# Fitting a helical minibinder to the ArsR repressor

A tyrosine flanked by glutamates stands out on one face of ArsR, an archaeal arsenical resistance operon repressor. Beside it lies a second helical stretch that mixes charged and hydrophobic side chains. An 88-residue minibinder was modelled across both, using its helices 2, 3 and 4.

Target sequence: MTQKSVSDLRIKILSALSDPTRLELLEYLSGGERCVCEILPAFQRSQSTISKHLNILYEADILERKIDGKRTVYRIKDPQVFDLIRTVDSLALKQISQLAEAGRILEKSLYNRS

Starting binder sequence: MTQLEFVRELIRIGRELHRHKNDPRRFKEALDELFRLRQQLAAVFPSEEKREAIKLLFRLFVFASRVGDDEEFNAALAVAQVLERAAQ

The two are predicted to dock like this:
């Protein structure tokens, strides 16, 4: 079976979003463009790791970049990606709220031995 | 920094993100504060489950301010207040 070279763009976008560091990068960039010089110190990860994540987001067309000889500046290409992340996070929020409530109920049934 | 102090800082910064959602400079400054606070997360919360919940709250405050509305902000705030009570 011949595998198509063009992947489903939906899968490419979803794959690019399936990483905690890449989601954090998008949070950081949600306020506007930033140079790599600002991004690196905001994350406790190596320069090579951050550069790899930024490139994955750029190749998925989620970020755009401009290169000014000495500086690379990244920005969100289309803020519609925020709606997608927001929807996913809302689904996750319902689960986290349920876990937090269950934890309080369990603590009450354990008569303060902790 | 105690867990309660951390969550109260998170709530304060979340309100700053929301207050300044239409002020790009101040929104960016609040994001810088949020990422500074995030760097303390592992030292303050040894539980991975709590750390993941808090990371989700970071995203909810940010994106409620970018593309959400007051009700989504208030929902994120309500979850943060559950964590605040749990940290007592």
């Amino acid at each position: 079976m011949t595998q198509k070279s063009v992947s489903d763009l939906r899968i490419k976008i979803l794959s690019a979003l399936s990483d905690p560091t890449r989601l954090e990068l998008l949070e950081y960039l949600s306020g506007g463009e930033r140079c790599v010089c600002e991004i690196l110190p905001a994350f406790q990860r190596s320069q090579s790791t951050i550069s790899k994540h930024l490139n994955i987001l750029y190749e998925a067309d989620i970020l755009e970049r401009k290169i000014d000889g000495k500086r690379t500046v990244y920005r969100i290409k289309d803020p519609q990606v925020f709606d997608l992340i927001r929807t996913v996070d809302s689904l996750a929020l319902k689960q986290i709220s349920q876990l937090a409530e269950a934890g309080r109920i369990l603590e009450k049934s354990l008569y303060n031995r902790s | 920094m105690t867990q309660l102090e951390f969550v109260r800082e998170l709530i304060r910064i979340g309100r700053e993100l929301h207050r300044h959602k239409n002020d790009p400079r101040r929104f960016k400054e609040a994001l810088d504060e949020l990422f500074r606070l995030r760097q303390q997360l592992a030292a303050v919360f040894p539980s991975e489950e709590k750390r993941e919940a808090i990371k989700l709250l970071f995203r909810l405050f940010v994106f409620a301010s970018r593309v959400g509305d007051d009700e989504e902000f208030n929902a994120a705030l309500a979850v943060a207040q559950v964590l605040e009570r749990a940290a007592q």

The structures and binding outcomes described here were all computed predictions, not measurements. Each trial made two replacements in the best binder so far, called the reference, and was judged against it.

## 1. F35M and R38W

Replacing Phe35 and Arg38 on binder helix 2 with methionine and tryptophan was predicted to destabilize the complex severely. In the reference, Phe35 lay against the target's Glu24, Glu27, Tyr28 and Phe43, while Arg38 formed salt bridges with both glutamates. The variant could not be placed reliably, so its contacts were unknown. Losing an aromatic ring and a complementary charge together was a plausible cause.

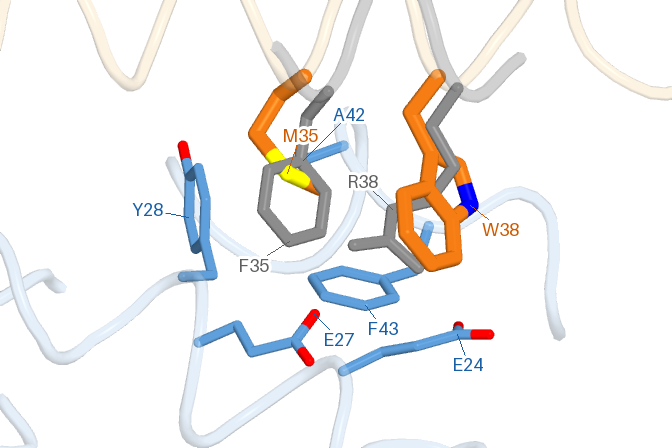
F35M and R38W near target Glu24, Glu27, Tyr28 and Phe43, with old side chains in gray, new ones in orange and target residues in blue. Dashes in these pictures mark polar contacts in a single prediction; a bond that most other predictions lack is treated as absent in the text.

## 2. K28R and A64S

K28R on helix 2 and A64S on helix 3 were predicted to stabilize the complex, and both entered the reference. Like the lysine before it, binder Arg28 hydrogen bonded to the backbone of target Glu33 and lay against Arg34, despite their like charges. It also reached target Glu38 to form a salt bridge. Binder Ser64 only grazed target Arg86, so the new bridge seemed the likelier contributor, though neither replacement was tested alone.

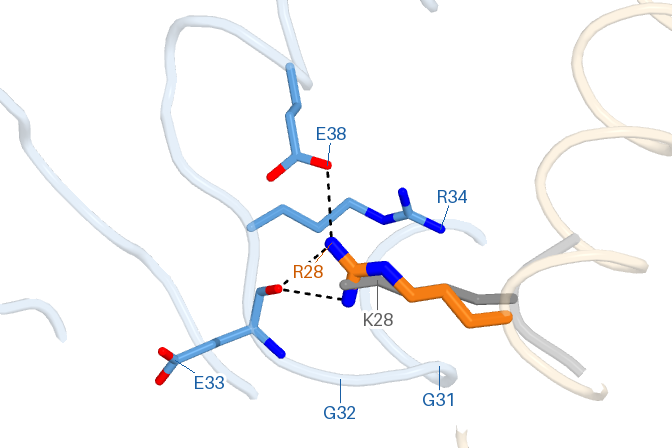
K28R beside target Glu33, Arg34 and Glu38.

## 3. F63L and D69H

Pairing F63L on helix 3 with D69H in the following loop was predicted to be damaging. Binder Phe63 had spanned both target helices, touching Leu26 and Glu27 on one and Phe82, Ile85 and Arg86 on the other. The smaller leucine kept only Phe82 and Ile85. Meanwhile, histidine gave up the salt bridge from binder Asp69 to target Arg86. Either loss could have mattered, and the pair was dropped.

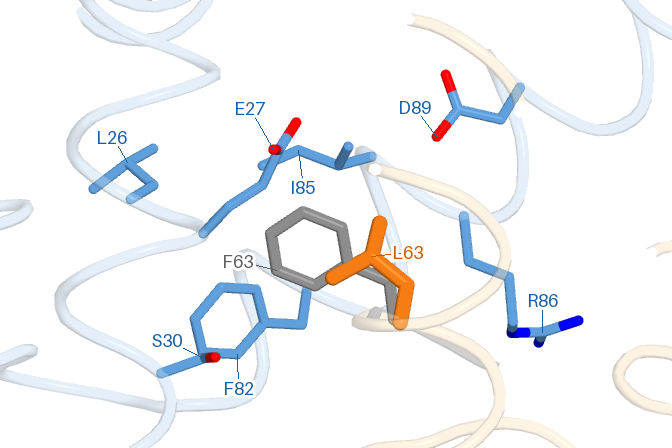
F63L among target Leu26, Glu27, Phe82, Ile85 and Arg86.

## 4. R38E and S64E

Two new glutamates, from R38E and S64E, were predicted to destabilize the complex greatly. At binder position 38, salt bridges to target Glu24 and Glu27 gave way to a negative charge close to Glu24. Binder Glu64, like the serine, only brushed target Arg86. Charge reversal beside an acidic patch offered the simplest explanation, even though binder Lys55 picked up a bridge to target Glu24.

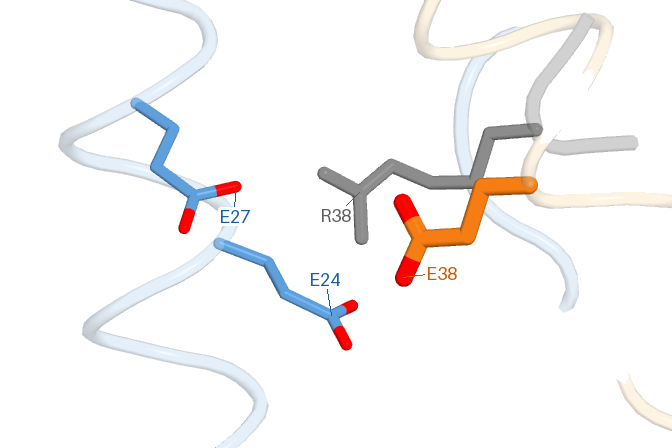
R38E facing target Glu24 and Glu27.

## 5. L31V and F63L

With L31V on helix 2 as its partner, F63L was predicted to be tolerated, leaving the reference in place. Binder Leu63 again fell short of target Leu26 and Glu27. Binder Val31, however, settled against target Tyr28, which the original leucine had only skimmed. A gain at one position may have offset a loss at the other.

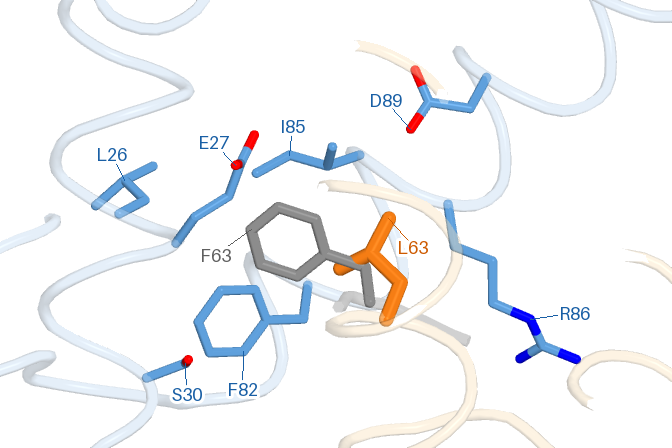
F63L with target Leu26, Glu27, Phe82, Ile85 and Arg86 around it.

## 6. L31G and F58L

The combination of L31G on helix 2 and F58L on helix 3 was predicted to be highly damaging. Glycine lost the light contacts that binder Leu31 had made around target Tyr28, and neighbouring binder Phe35 lost touch with target Glu27. Binder position 58 stayed at the fringe of the interface. These modest changes hardly explained so large an effect, although glycine's flexibility may have weakened helix 2.

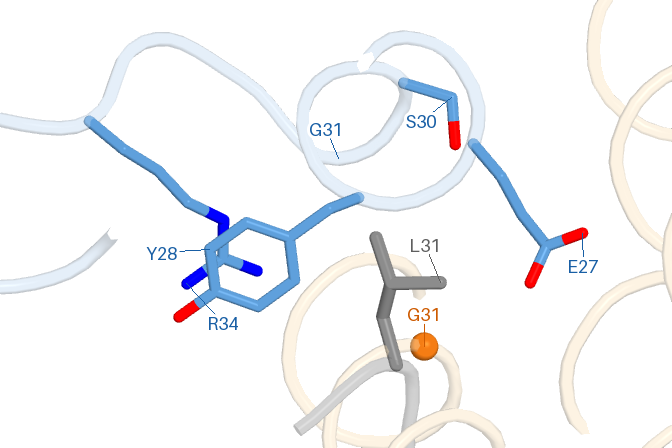
L31G near target Glu27, Tyr28, Ser30, Gly31 and Arg34.

## 7. Q39I and L60T

Q39I on helix 2 and L60T on helix 3 were predicted to destabilize the complex sharply. The amide of binder Gln39 had hydrogen bonded to the backbone of target Pro41 and Ala42, which an isoleucine side chain cannot do. Binder Thr60 still touched target Leu93 but lost the leucine's contact with Asp89. Removing hydrogen bonds and shrinking a hydrophobic side chain could both have contributed.

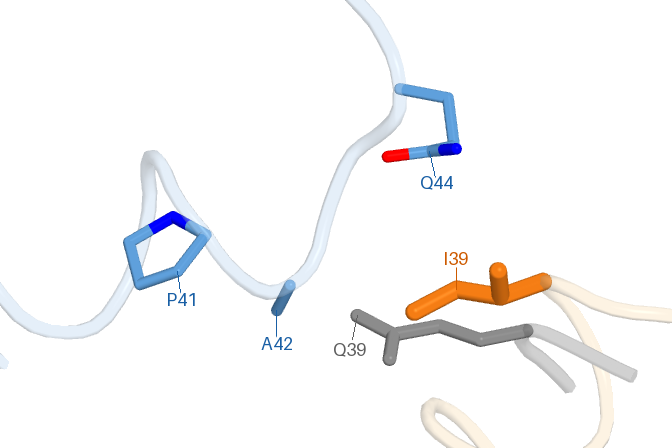
Q39I next to target Pro41, Ala42 and Gln44.

## 8. R59N and L83I

R59N on helix 3, together with L83I on helix 4, was predicted to be tolerated, with no gain to carry forward. Binder Arg59 had rested against target Leu23 and Glu27 and formed a salt bridge with Asp89. Asparagine lost the bridge and the Leu23 contact but hydrogen bonded to Glu27, perhaps an even exchange. Neither side chain at binder position 83 engaged the target steadily.

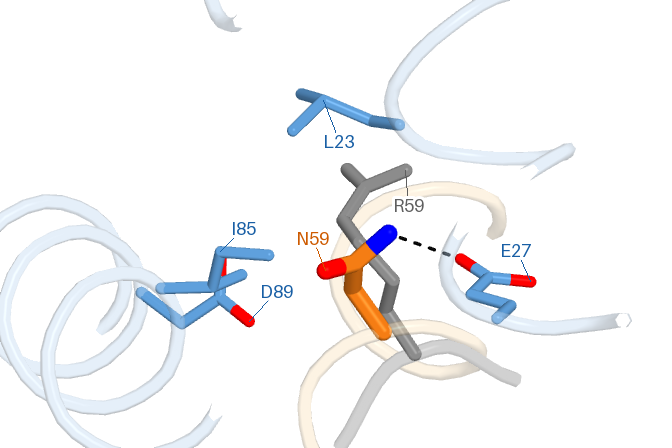
R59N amid target Leu23, Glu27, Ile85 and Asp89.

## 9. D69H and E72D

The loop replacement D69H and the helix 4 replacement E72D were predicted to be advantageous, and both were kept. Binder Asp72 preserved the glutamate's hydrogen bond to target Ser90 and added a salt bridge to Arg86. Binder His69 surrendered the aspartate's bridge to that arginine but lay against it, as binder Ser64 now did too. The charge pairing thus moved from a loop to a helix, where it may have been held more firmly.

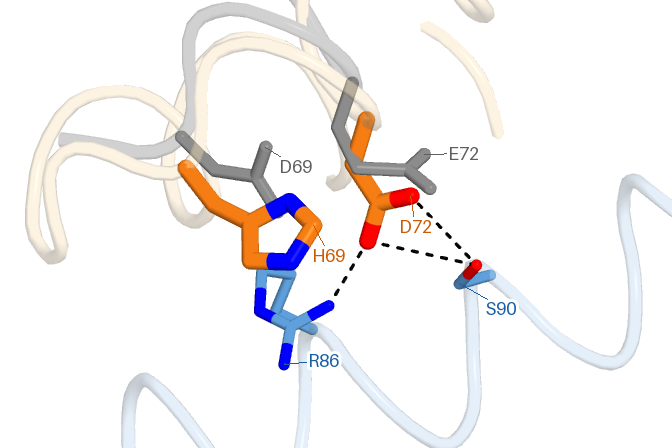
E72D and D69H beside target Arg86 and Ser90.

## 10. L31V and F58M

Combining L31V with F58M was predicted to stabilize the complex, and this variant became the reference. Binder Val31 traded the leucine's contact with target Glu27 for one with Tyr28, whose ring suits a hydrophobic neighbour. Binder Arg28 also gained a hydrogen bond to the backbone of target Gly31. Binder Met58 remained peripheral. A benefit from valine would agree with trial 5, though methionine could have helped indirectly.

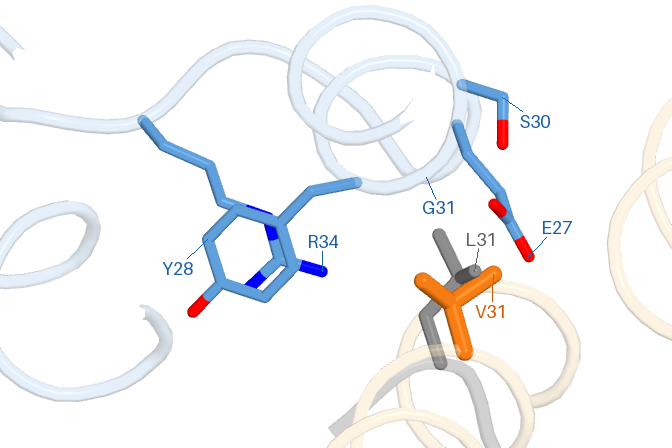
L31V near target Glu27, Tyr28 and Gly31.

## 11. R28P and A76L

R28P on helix 2 with A76L on helix 4 was predicted to be severely damaging. Proline made a backbone hydrogen bond to target Arg34, but lost the arginine's bonds to the target backbone at Gly31 and Glu33 and its salt bridge with Glu38. Lacking an amide hydrogen, it may also have disturbed the helix. Binder Leu76 lost the alanine's faint contact with target Leu93, and its added bulk could have played a part.

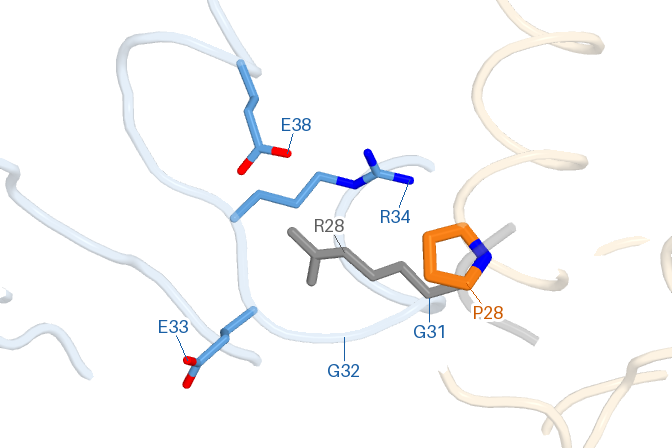
R28P alongside target Gly31, Glu33, Arg34 and Glu38.

## 12. H69D and V82W

H69D in the loop and V82W on helix 4 were predicted to leave the complex about as stable as before, and neither was retained. Binder Asp69 exchanged the histidine's hydrogen bond to target Arg86 for a salt bridge. Binder Trp82, like valine, hardly reached target Arg104. Either residue therefore seemed acceptable at position 69, hinting that E72D mattered more in trial 9.

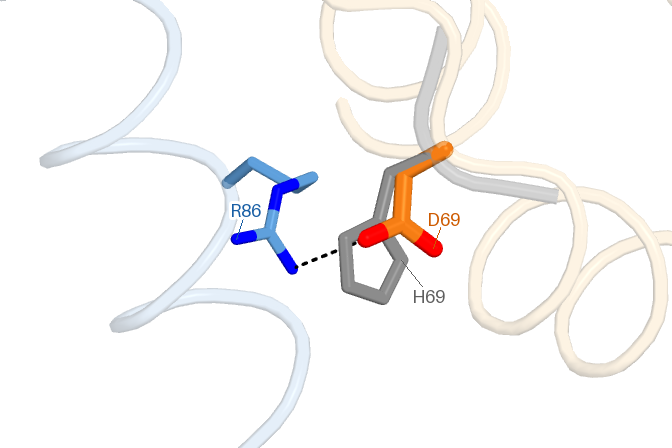
H69D next to target Arg86.

## 13. F63L and V67T

Two helix 3 replacements, F63L and V67T, were predicted to destabilize the complex. Binder Leu63 lost the ring's contacts with target Leu26, Glu27 and Arg86. Binder Thr67 kept the valine's contacts with target Phe82 and Asp83 and added Arg86, while bringing a polar hydroxyl to that surface. The recurring loss of reach at position 63 suggested that leucine was too small, although it was never tested alone.

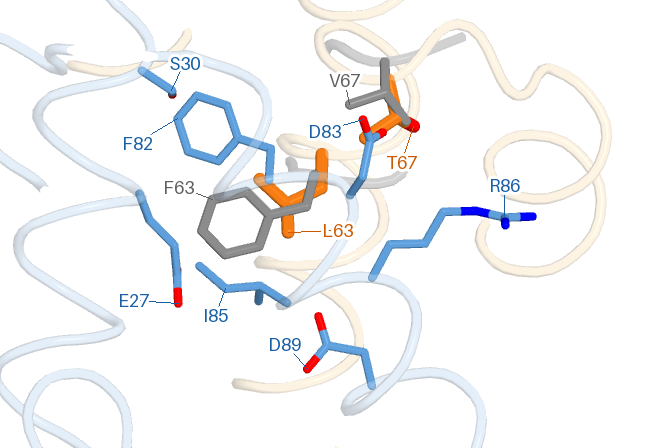
F63L and V67T facing target Glu27, Phe82, Asp83, Ile85 and Arg86.

## 14. V31E and F35M

On helix 2, V31E and F35M were predicted to be strongly damaging. Binder Glu31 left target Tyr28, instead forming hydrogen bonds to Ser30 and the Gly31 backbone and a salt bridge with Arg34. Binder Met35 kept target Tyr28 and Phe43 but swapped Glu27 for Ala42. The new polar bonds may not have repaid the cost of stripping water from a glutamate and thinning the hydrophobic cover on the tyrosine.

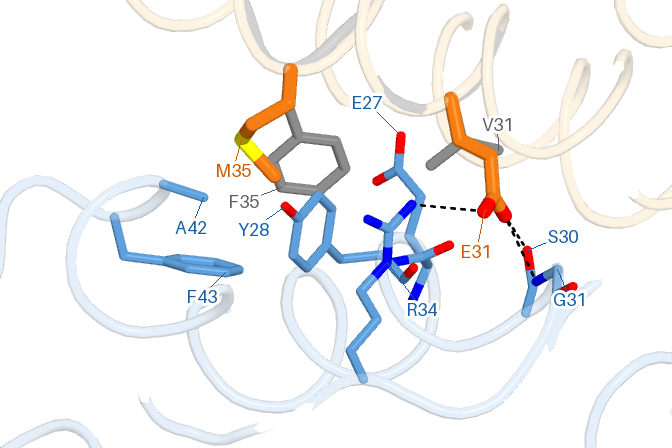
V31E and F35M around target Tyr28, Ser30, Arg34 and Phe43.

## 15. R28A and F35I

The helix 2 pair R28A and F35I was predicted to destabilize the complex. Binder Ala28 touched only target Gly31, with none of the arginine's polar bonds. Binder Ile35 held on to target Tyr28 but lost Glu27 and Phe43. Both side chains covered less of the target, so the penalty may have been shared.

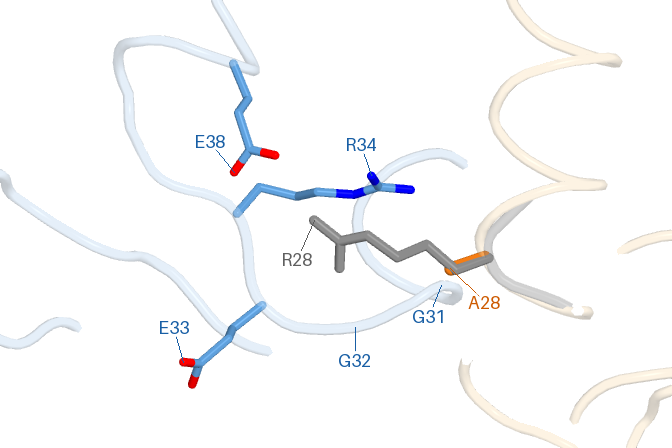
R28A beside target Gly31, Glu33, Arg34 and Glu38.

## 16. D32H and R59Y

D32H on helix 2 and R59Y on helix 3 were predicted to be very damaging. In the reference, binder Asp32 paired with target Arg34, and binder Arg59 with target Asp89. No trustworthy arrangement emerged for the variant. Because trial 8 had tolerated losing the Asp89 bridge, tyrosine's bulk or the removal of Asp32 seemed a likelier cause.

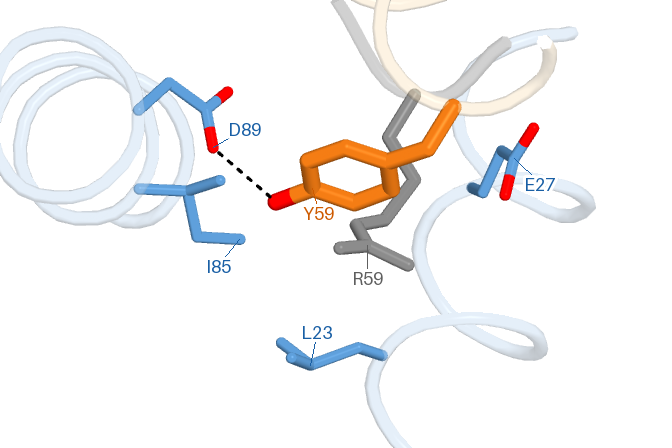
R59Y with target Leu23, Glu27, Ile85 and Asp89.

## 17. F35R and A75G

Introducing F35R on helix 2 and A75G on helix 4 was predicted to be tolerated, and the reference stood. Binder Arg35 still lay against target Tyr28 and Phe43, while bridging to Glu24 and hydrogen bonding to the Ala42 backbone. Those gains may have been offset as binder Arg38 lost its bridge to target Glu27. Binder Gly75, like alanine, only skimmed target Leu93.

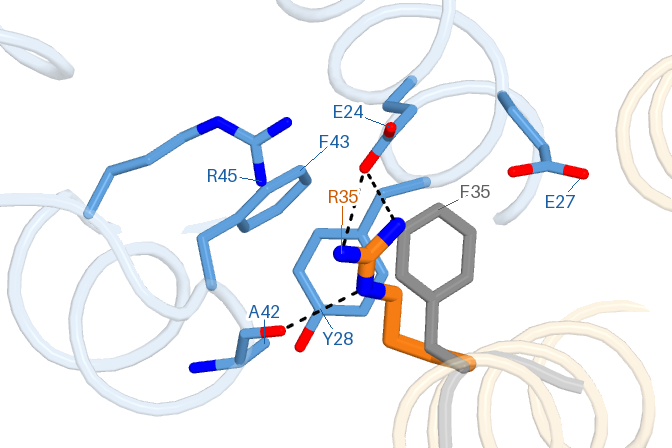
F35R among target Glu24, Glu27, Tyr28, Ala42 and Phe43.

## 18. F35W and D72I

Together, F35W and D72I were predicted to destabilize the complex greatly. Binder Trp35 retained the phenylalanine's contacts and extended to target Glu24 and Ala42. On helix 4, binder Ile72 lost the salt bridge to target Arg86 and the hydrogen bond to Ser90. That polar loss was the more visible explanation, though crowding by tryptophan could not be excluded.

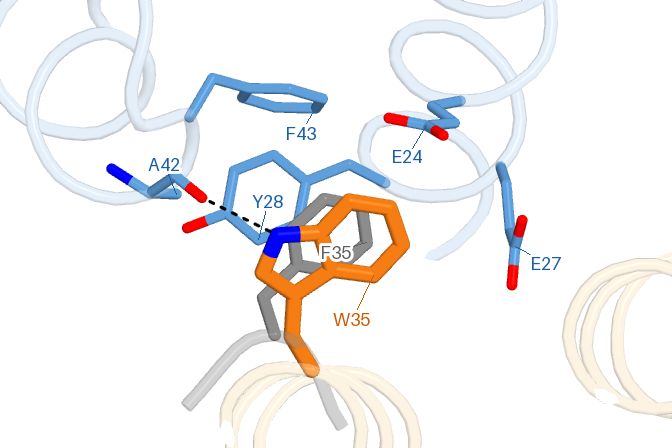
F35W against target Glu24, Glu27, Tyr28, Ala42 and Phe43.

## What ArsR wants from a binder

The best design was the reference from trial 10, carrying K28R, L31V, F58M, A64S, D69H and E72D. Its complex was predicted to be far more stable than the starting one.

Final binder sequence: MTQLEFVRELIRIGRELHRHKNDPRRFREAVDELFRLRQQLAAVFPSEEKREAIKLLMRLFVFSSRVGHDEDFNAALAVAQVLERAAQ

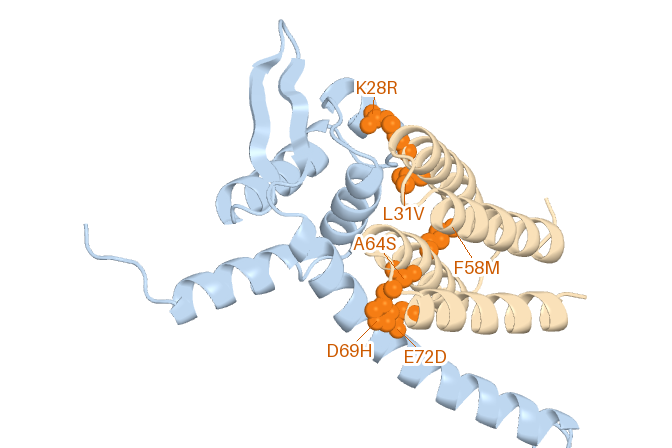
The whole final complex, with the target in pale blue, the binder in pale orange and side chains that differ from the start as orange spheres.

Since replacements came in pairs, preferences at single positions remained inferences. On binder helix 2, the predictions favored complementary charges: Arg28 for target Glu38 and the nearby loop backbone, Asp32 for target Arg34, and Arg38 for target Glu24 and Glu27. Between them, they favored covering target Tyr28 with a compact valine at binder position 31 and phenylalanine at 35, where arginine was also tolerated.

On binder helices 3 and 4, the predictions favored an aromatic Phe63 spanning both target helices, a hydrophobic Leu60 against target Leu93, and a short, acidic Asp72 serving target Arg86 and Ser90. Binder position 59 accepted arginine or asparagine, and position 69 histidine or aspartate.

The predictions disfavored variants that put an acid beside target Glu24, placed glycine or proline in binder helix 2, or swapped the polar side chains at binder positions 38, 39, 59 and 72 for bulky, more hydrophobic ones.